# Changing a nanobody against the sigma 54 modulation protein

The target was the sigma 54 modulation protein of *Myxococcus xanthus*.

Target sequence: MNRALQITYRGMETSEALSEHIRDHAGKLEQFYDGIVGCHVVVEEPHRHKQHGRHFHVRVDVSVPGRNIVASRDPQARTGHEDAYQAVTEAFDAARRQLQHYADALNTHHG

Starting nanobody, numbered sequentially along the chain: QVQLVESGGGLVQAGGSLRLSCAVSGRTLNIYSMGWFRQAPGKEREFVATIRWSSGSTLYADSVKGRFTISRDTAKNMVFLQMNSLKIEDTALYYCAVEVLEYDEDEDEVTLSEYWGQGTQVTVSS

Backbone model:
Amino acid sequence: MNRALQITYRGMETSEALSEHIRDHAGKLEQFYDGIVGCHVVVEEPHRHKQHGRHFHVRVDVSVPGRNIVASRDPQARTGHEDAYQAVTEAFDAARRQLQHYADALNTHHG
Amino acid sequence: QVQLVESGGGLVQAGGSLRLSCAVSGRTLNIYSMGWFRQAPGKEREFVATIRWSSGSTLYADSVKGRFTISRDTAKNMVFLQMNSLKIEDTALYYCAVEVLEYDEDEDEVTLSEYWGQGTQVTVSS
Repeated sequence: MNRALQITYRGMETSEALSEHIRDHAGKLEQFYDGIVGCHVVVEEPHRHKQHGRHFHVRVDVSVPGRNIVASRDPQARTGHEDAYQAVTEAFDAARRQLQHYADALNTHHG
Repeated sequence: QVQLVESGGGLVQAGGSLRLSCAVSGRTLNIYSMGWFRQAPGKEREFVATIRWSSGSTLYADSVKGRFTISRDTAKNMVFLQMNSLKIEDTALYYCAVEVLEYDEDEDEVTLSEYWGQGTQVTVSS
């Protein structure tokens, strides 16, 4: 097995379009850093029965040698995340920034 | 547990044809889709073709449209790639991939998991 991507939909129906969006982001992340050994994305709608608005929470867990890099969009910290696509994009952007820091730290320690 | 085995690769002259096969084995599977990807030396892996398991709907990369055909045998859990009018730039290691769908009723979760084969080499010579 060369790549392990898992997409979990919790408390909501799957979406072919959203899955494709997630795959695109995961692919770009692999182009950025080829040391990724796994990626798990969880998409959930934690408050779908409490209010009229809909909010999505996305967690991106990227496995690299020696650790996991986890980034998420917390629904309490943001409003207007009715668009799951935007939540995915923001979570992956956060993951990429953390992965860049990890990669930079490895190069600094080689001195 | 889940294993994918590609076959049908080999050496062929430009303009020729090959047919790749991939079989999925392991525990009971709820296959969502299967597809083919390829990677030439020093290049990133690229999408070639995919097929939705239930509907048979297909999607192709622009570089292979009209030359390659993906098909499936749902009874045998197999996917095929018929490659016609092969070009030197089609030379690559061809990977089979499957998406398996799992439902966890207790957690109300649906998970799509990707599994990949080890690949079969296709070499197109002048």

None of these nanobodies was made or assayed, so every structure and binding outcome is a prediction.

## Step 1: Asp106Glu and Val110Tyr

With Asp106Glu and Val110Tyr, both in its CDR3 loop, the nanobody was expected to be a stronger binder. Val110 had formed a backbone hydrogen bond with target Tyr9 and rested against target Thr14. Tyrosine kept both contacts and also reached target Met12 and Glu13.

Position 106 made no lasting target contact before or after, so the broader aromatic surface was the likelier cause, although the changes were not separated. Both were carried into the parent sequence, the best design so far, despite a new close approach of like charges between binder Arg45 and target Arg3.

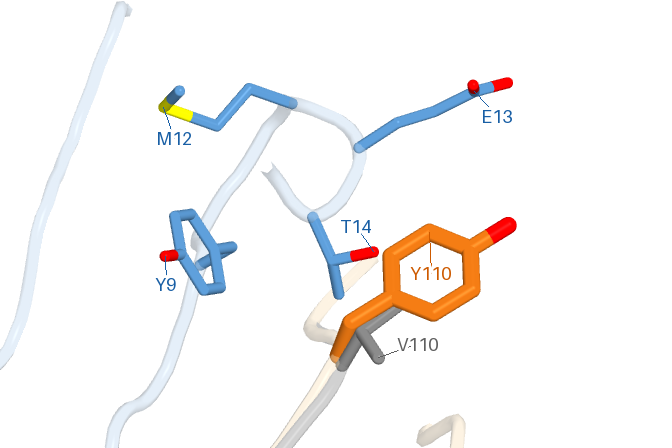
Val110Tyr, with the old side chain in gray, the new one in orange, and target Tyr9, Met12, Glu13 and Thr14 in blue. Only one of the repeated predictions is pictured each time, with dashes for its possible hydrogen bonds; the description keeps to bonds found in a majority of the models.

## Step 2: Glu109Leu and Tyr110Ser

The CDR3 changes Glu109Leu and Tyr110Ser were expected to give a much weaker binder. In the parent sequence, Glu109 lay against target Thr8 and formed a salt bridge with target Arg10. Leucine had no charge to offer, and serine lacked the ring that had covered target Met12 to Thr14. Either loss could have mattered, but the variant could not be placed reliably on the target, and it was dropped.

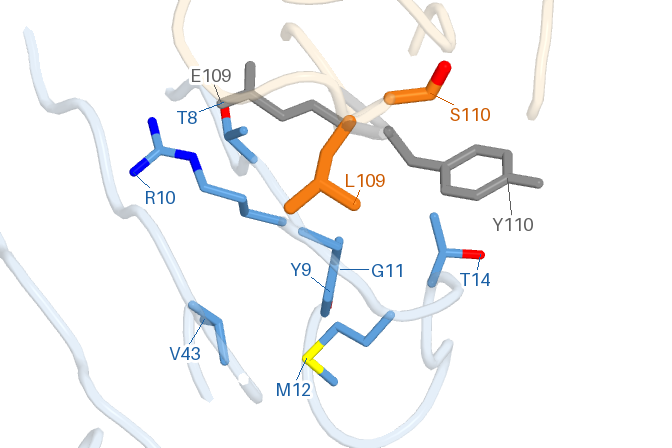
Tyr110Ser and Glu109Leu superimposed on the parent's pose, with target residues including Thr8, Arg10, Met12 and Thr14.

## Step 3: Tyr32Arg and Glu109His

Combining Tyr32Arg in CDR1 with Glu109His produced what was predicted to be a far weaker binder, and the parent sequence stood. Tyr32 had touched and hydrogen-bonded to target Glu16. At binder position 109, histidine could not supply a negative partner for target Arg10. No trustworthy model of the complex emerged, so what the new side chains did remained unknown.

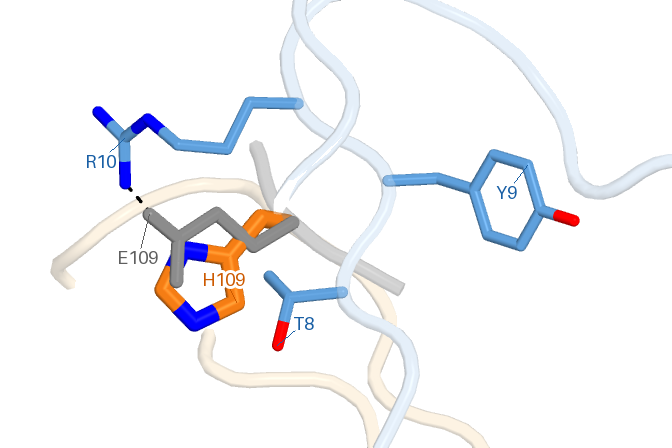
Glu109His beside target Thr8, Tyr9 and Arg10.

## Step 4: Tyr110Leu and Ser113Pro

After Tyr110Leu and Ser113Pro in CDR3, a much weaker binder was expected. Ser113 had hydrogen-bonded to target Gln6, and its neighbors paired with the backbone of a target strand. Proline lacks an amide hydrogen and restricts the backbone, so it may have distorted that pairing, while leucine removed the ring at 110. The binding arrangement was too uncertain to check either idea, and neither change was kept.

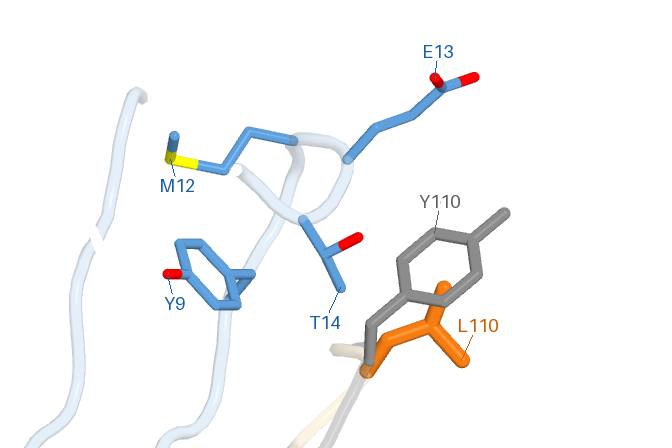
Tyr110Leu overlaid on the parent's pose, with target Tyr9, Met12, Glu13 and Thr14.

## Step 5: Glu99Gln and Leu112Phe

The variant carrying Glu99Gln and Leu112Phe in CDR3 was expected to be a far weaker binder and was discarded. Glu99 had formed a salt bridge with target Arg23, and Leu112 a backbone hydrogen bond with target Ile7. Glutamine removed a charge, and phenylalanine may have fitted poorly beside the paired strands, but there was no dependable complex in which to see this.

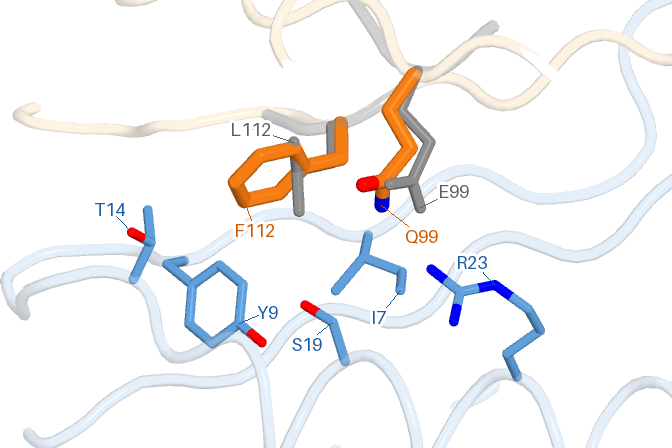
Leu112Phe and Glu99Gln among target Ile7, Tyr9, Thr14, Ser19 and Arg23.

## Step 6: Glu99Leu and Ser113Asn

Together, Glu99Leu and Ser113Asn were expected to make a stronger binder. Leu99 traded the salt bridge for packing against target Arg23, a helix residue whose long side chain offers nonpolar surface as well as charge. Asn113 preserved the hydrogen bond to target Gln6. Elsewhere, binder Tyr32 exchanged its earlier hydrogen bond to target Glu16 for bonds to that residue's backbone and to target Thr14, while binder Tyr110 lost touch with target Glu13.

The charge at 99 thus appeared dispensable, which cast suspicion on Leu112Phe in step 5. Leu99 and Asn113 both entered the parent sequence.

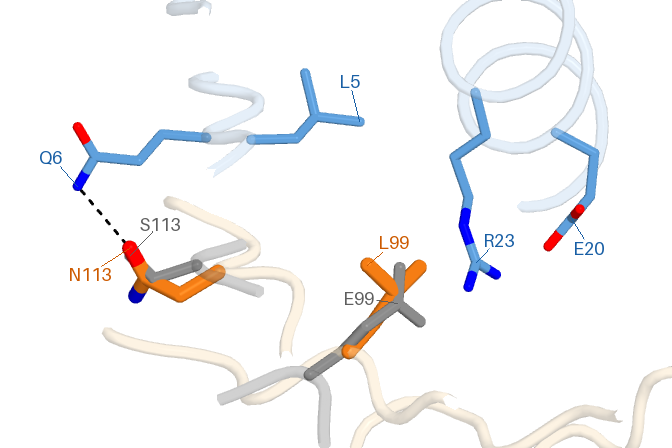
Ser113Asn and Glu99Leu with target Leu5, Gln6, Glu20 and Arg23.

## Step 7: Glu102Thr and Tyr103Ile

Glu102Thr and Tyr103Ile, both in CDR3, yielded a design expected to be a stronger binder. Neither position held a persistent contact with the target before or after, and binder Tyr32 lost its hydrogen bond to the backbone of target Glu16. The contacts therefore did not explain the gain, though an effect on loop shape was possible. This design became the parent sequence.

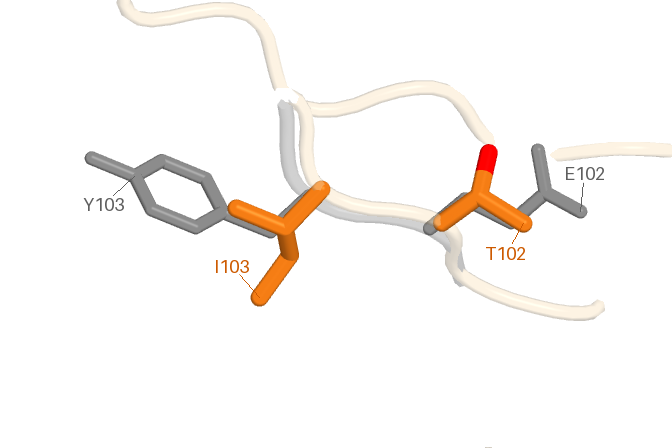
Glu102Thr and Tyr103Ile, with no target residue near enough to be drawn.

## Step 8: Glu109His and Thr111Gln

When Glu109His was paired with Thr111Gln in CDR3, the prediction was a much weaker binder. His109 still lay against target Arg10 but lost the salt bridge and the contact with target Thr8. The longer Gln111 touched target Thr8 but moved its hydrogen bond from that residue to target Gln6. The missing charge pair was a plausible cause, consistent with steps 2 and 3, although Gln111 may have contributed. The parent sequence was retained.

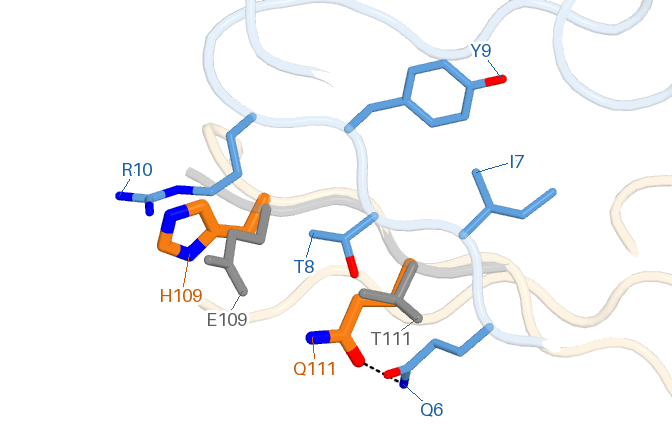
Glu109His and Thr111Gln along target residues Gln6 to Arg10.

## Step 9: Ala97Asp and Leu99Trp

Ala97Asp and Leu99Trp, at the start of CDR3, were expected to make the nanobody a far weaker binder and were not adopted. Ala97 had only grazed target Arg23, whereas aspartate formed a salt bridge with it. Trp99 extended the packing from target Arg23 to Leu5 and Ile7, although binder Glu114 no longer rested against that arginine.

These mostly added contacts did not account for the result. Crowding by tryptophan or the cost of partly burying aspartate may have outweighed them.

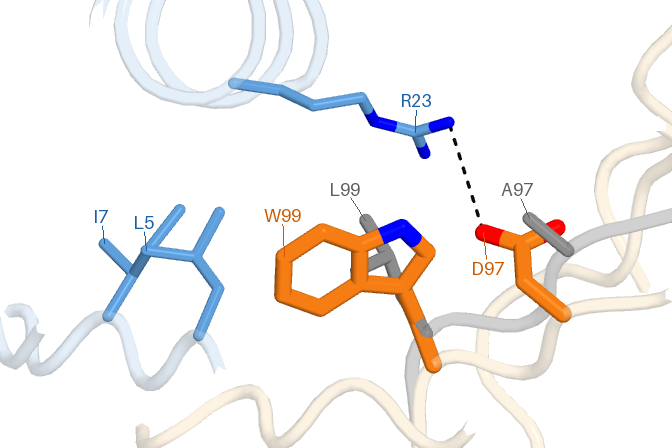
Leu99Trp and Ala97Asp near target Leu5, Ile7 and Arg23.

## Step 10: Arg52Thr and Leu112Glu

With Arg52Thr in CDR2 and Leu112Glu, the design was expected to be a much weaker binder. The salt bridge from Arg52 to target Glu16 gave way to a hydrogen bond. Glu112 kept the backbone bond to target Ile7, touched target Thr14 and hydrogen-bonded to target Ser19. Drawing a carboxylate out of water is costly, and that new bond may not have repaid the cost. Both changes were set aside.

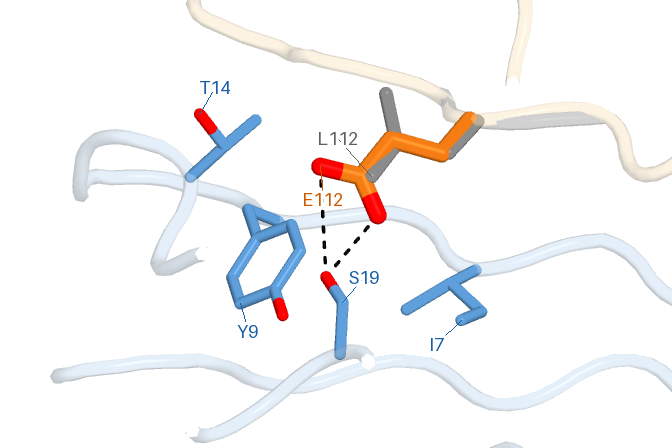
Leu112Glu with target Ile7, Tyr9, Thr14 and Ser19.

## Step 11: Tyr32His and Ala97Pro

From Tyr32His and Ala97Pro, a weaker binder was expected, so the parent sequence stayed. Tyr32 had lain against target Thr14 and Glu16 and hydrogen-bonded to the threonine, but the shorter histidine merely brushed the glutamate. Pro97, like alanine, hardly reached target Arg23, and binder Glu114 lost its packing there. Reduced reach at 32 offered one explanation and the rigidity of proline another.

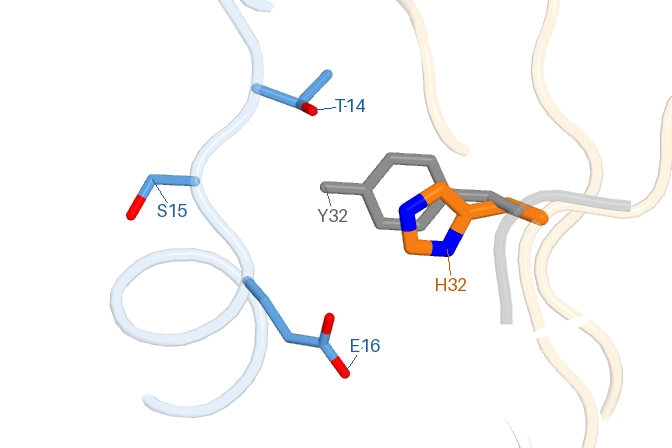
Tyr32His next to target Thr14, Ser15 and Glu16.

## Step 12: Tyr110Trp and Glu114Gln

The CDR3 pair Tyr110Trp and Glu114Gln was expected to give a weaker binder. Tryptophan reproduced the contacts of tyrosine with target Tyr9 and Thr14. Glu114, however, had formed salt bridges with both target Arg3 and Arg23. Glutamine kept the backbone pairing with target Leu5 and hydrogen-bonded to target Arg23 and the backbone of target Asn2, but these neutral bonds probably did not replace the charge. The pair was not kept.

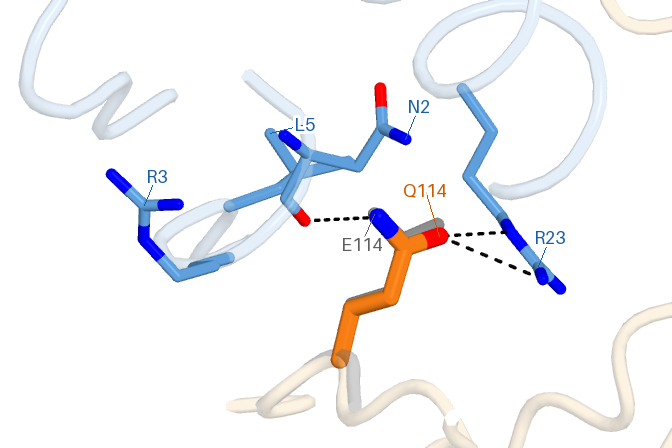
Glu114Gln among target Asn2, Arg3, Leu5 and Arg23.

## Step 13: Glu109Ala and Leu112Val

Shortening two side chains through Glu109Ala and Leu112Val left a design expected to be a far weaker binder. Ala109 lost the salt bridge and only skimmed target Thr8, Tyr9 and Arg10. Val112 retained the backbone bond to target Ile7 and also pressed against that residue. The visible loss was at 109, making it the likelier cause without clearing valine. The parent sequence was unchanged.

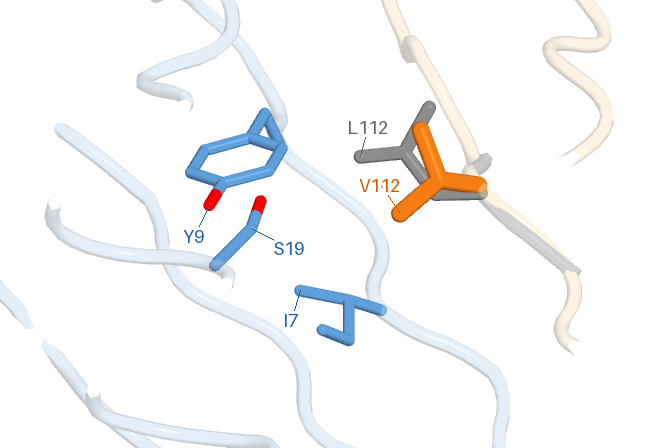
Leu112Val beside target Ile7, Tyr9 and Ser19.

## Step 14: Thr111Ile and Leu112Ser

Thr111Ile with Leu112Ser was predicted to produce a much weaker binder and went no further. In the parent sequence, Thr111 hydrogen-bonded to target Thr8 and Leu112 paired with target Ile7. Neighboring side chains in a strand point to opposite faces, so reversing their polar and nonpolar characters may have suited neither face. The variant had no reliable placement to confirm this.

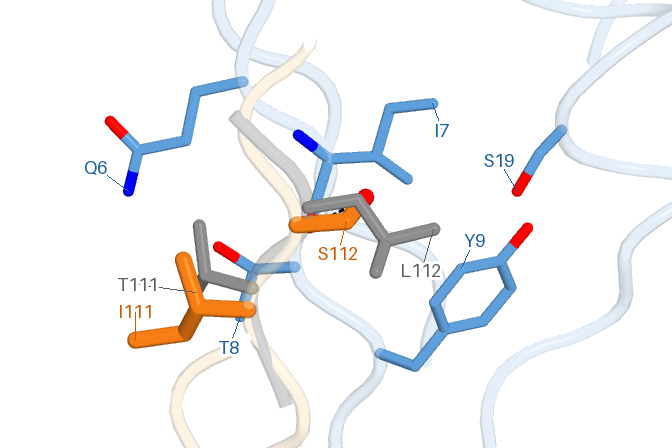
Leu112Ser and Thr111Ile with target Gln6 to Tyr9 and Ser19.

## Step 15: Tyr32Thr and Asn113Phe

The nanobody bearing Tyr32Thr and Asn113Phe was expected to be a far weaker binder. Thr32 held none of the tyrosine's contacts with target Thr14 and Glu16. Phe113 leaned on target Gln6 but could not hydrogen-bond as asparagine had, and binder framework residue Phe37 lost contact with target Arg23. Each change removed a polar interaction, so both may have contributed, and neither was retained.

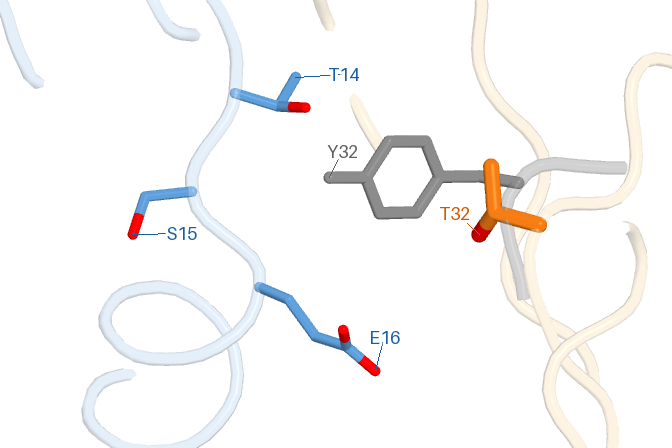
Tyr32Thr with target Thr14, Ser15 and Glu16.

## Step 16: Asn113Thr and Glu114Thr

Asn113Thr and Glu114Thr led to the prediction of a much weaker binder. Thr113 still hydrogen-bonded to target Gln6. Thr114 kept only the backbone bond to target Leu5, giving up the salt bridges to target Arg3 and Arg23 and the packing on target Leu5 and Arg23. Comparison with the milder result in step 12 suggested that both length and charge mattered at 114. The parent sequence stood.

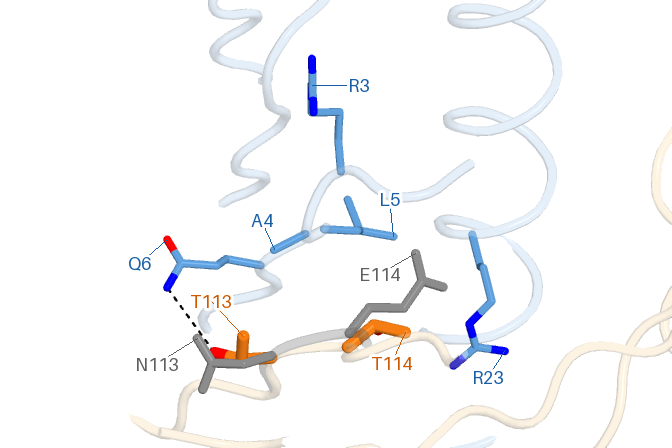
Glu114Thr and Asn113Thr alongside target Arg3 to Gln6 and Arg23.

## Step 17: Thr50Val and Arg52Asn

With the CDR2 changes Thr50Val and Arg52Asn, the design was expected to be a comparable binder, and it did not replace the parent sequence. Val50 settled against target Glu20, which threonine had scarcely reached, while Asn52 gave up the salt bridge to target Glu16. Either the effects offset each other or the bridge contributed little. The latter would point to Leu112Glu as the main problem in step 10.

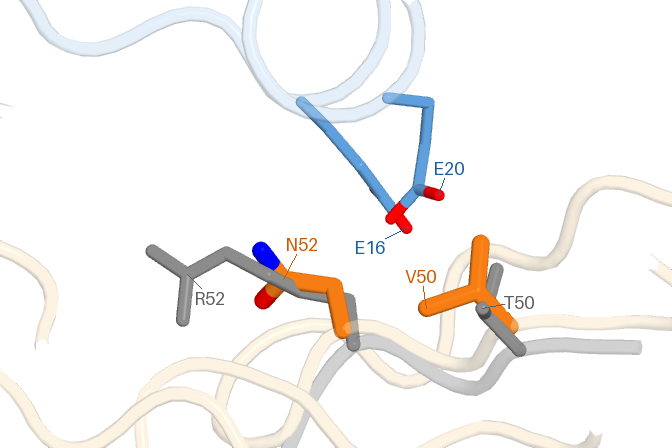
Arg52Asn and Thr50Val near target Glu16 and Glu20.

## Step 18: Glu107Tyr and Tyr110Thr

Introducing Glu107Tyr and Tyr110Thr into CDR3 was expected to give a weaker binder, and both were dropped. In the parent sequence Glu107 made only glancing contact with target Arg10, as did its replacement. Thr110 preserved the backbone bond to target Tyr9 and the packing against target Thr14. The contacts left the decline unexplained, although a preference for a large ring at 110 would agree with step 1.

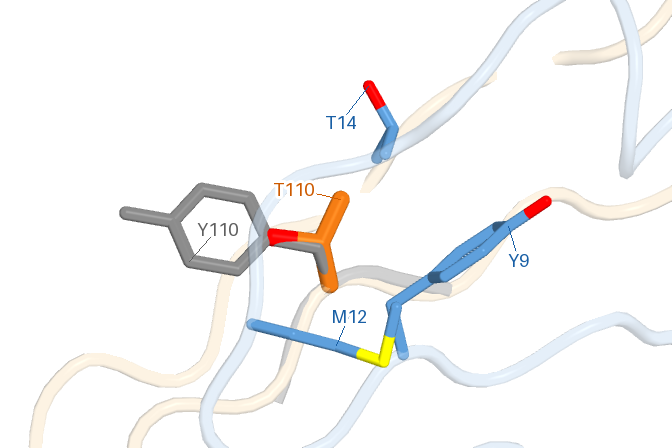
Tyr110Thr with target Tyr9, Met12 and Thr14.

## Step 19: Tyr32Val and Asp108Leu

Tyr32Val and the CDR3 change Asp108Leu were expected to make a much weaker binder and were rejected. Leu108 maintained the backbone bond to target Gly11, but Val32 lost hold of target Thr14 and Glu16. Binder Phe37, Leu99 and Glu114 also all ceased to pack against target Arg23, suggesting a wider shift that could not be assigned to either change alone.

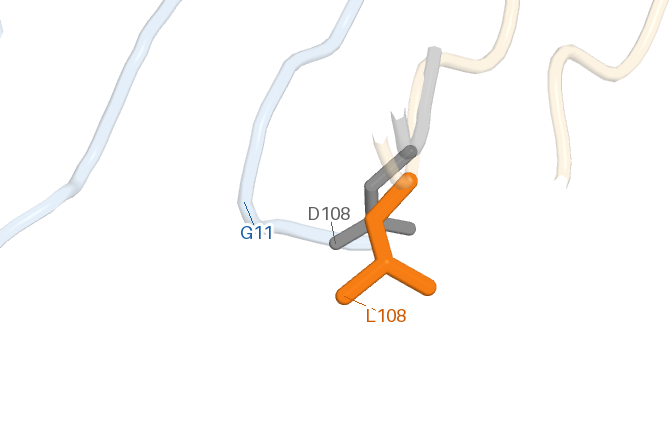
Asp108Leu beside target Gly11.

## The resulting design

The best design was the parent sequence from step 7, carrying Glu99Leu, Glu102Thr, Tyr103Ile, Asp106Glu, Val110Tyr and Ser113Asn. It was expected to be a much stronger binder than the starting nanobody, and its interface was modeled with confidence.

Final sequence: QVQLVESGGGLVQAGGSLRLSCAVSGRTLNIYSMGWFRQAPGKEREFVATIRWSSGSTLYADSVKGRFTISRDTAKNMVFLQMNSLKIEDTALYYCAVLVLTIDEEEDEYTLNEYWGQGTQVTVSS

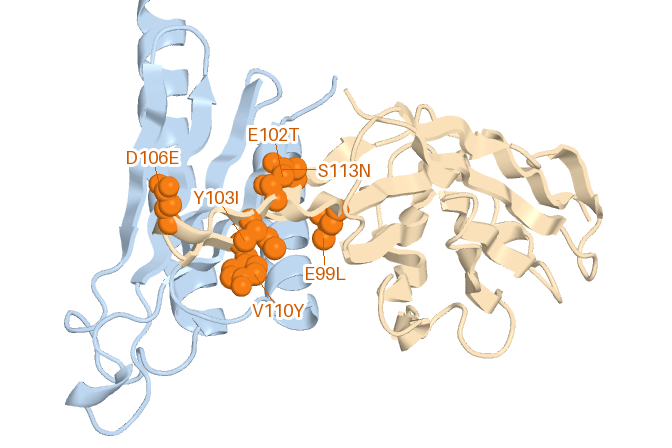
The whole final complex, with the target in pale blue, the binder in pale orange and the side chains that differ from the start as orange spheres.

## What this target wants from a binder

The predictions favored a CDR3 running along the target's strand, with binder residues 108, 110, 112 and 114 bonded backbone to backbone with target Gly11, Tyr9, Ile7 and Leu5. Because changes always came in pairs, the preferences at single positions remained inferences.

Along this stretch, the favored binder had glutamate at 109 for target Arg10 and at 114 for target Arg3 and Arg23. Small polar side chains, Thr111 and Asn113, hydrogen-bonded to target Thr8 and Gln6, and alternated with aromatic Tyr110 and nonpolar Leu112. Beyond it, binder Tyr32 reached target Thr14 and Glu16, while binder Leu99 and Phe37 lay against target Arg23. Binder Arg52 appeared replaceable, at least alongside Val50.

The predictions disfavored variants that neutralized binder Glu109 or Glu114, shrank Tyr32 or Tyr110, replaced Thr111 or Leu112, or introduced proline at 97 or 113. Nor did they reward extra contacts as such: tryptophan at 99 with aspartate at 97 touched more of the target, yet was expected to give a far weaker binder.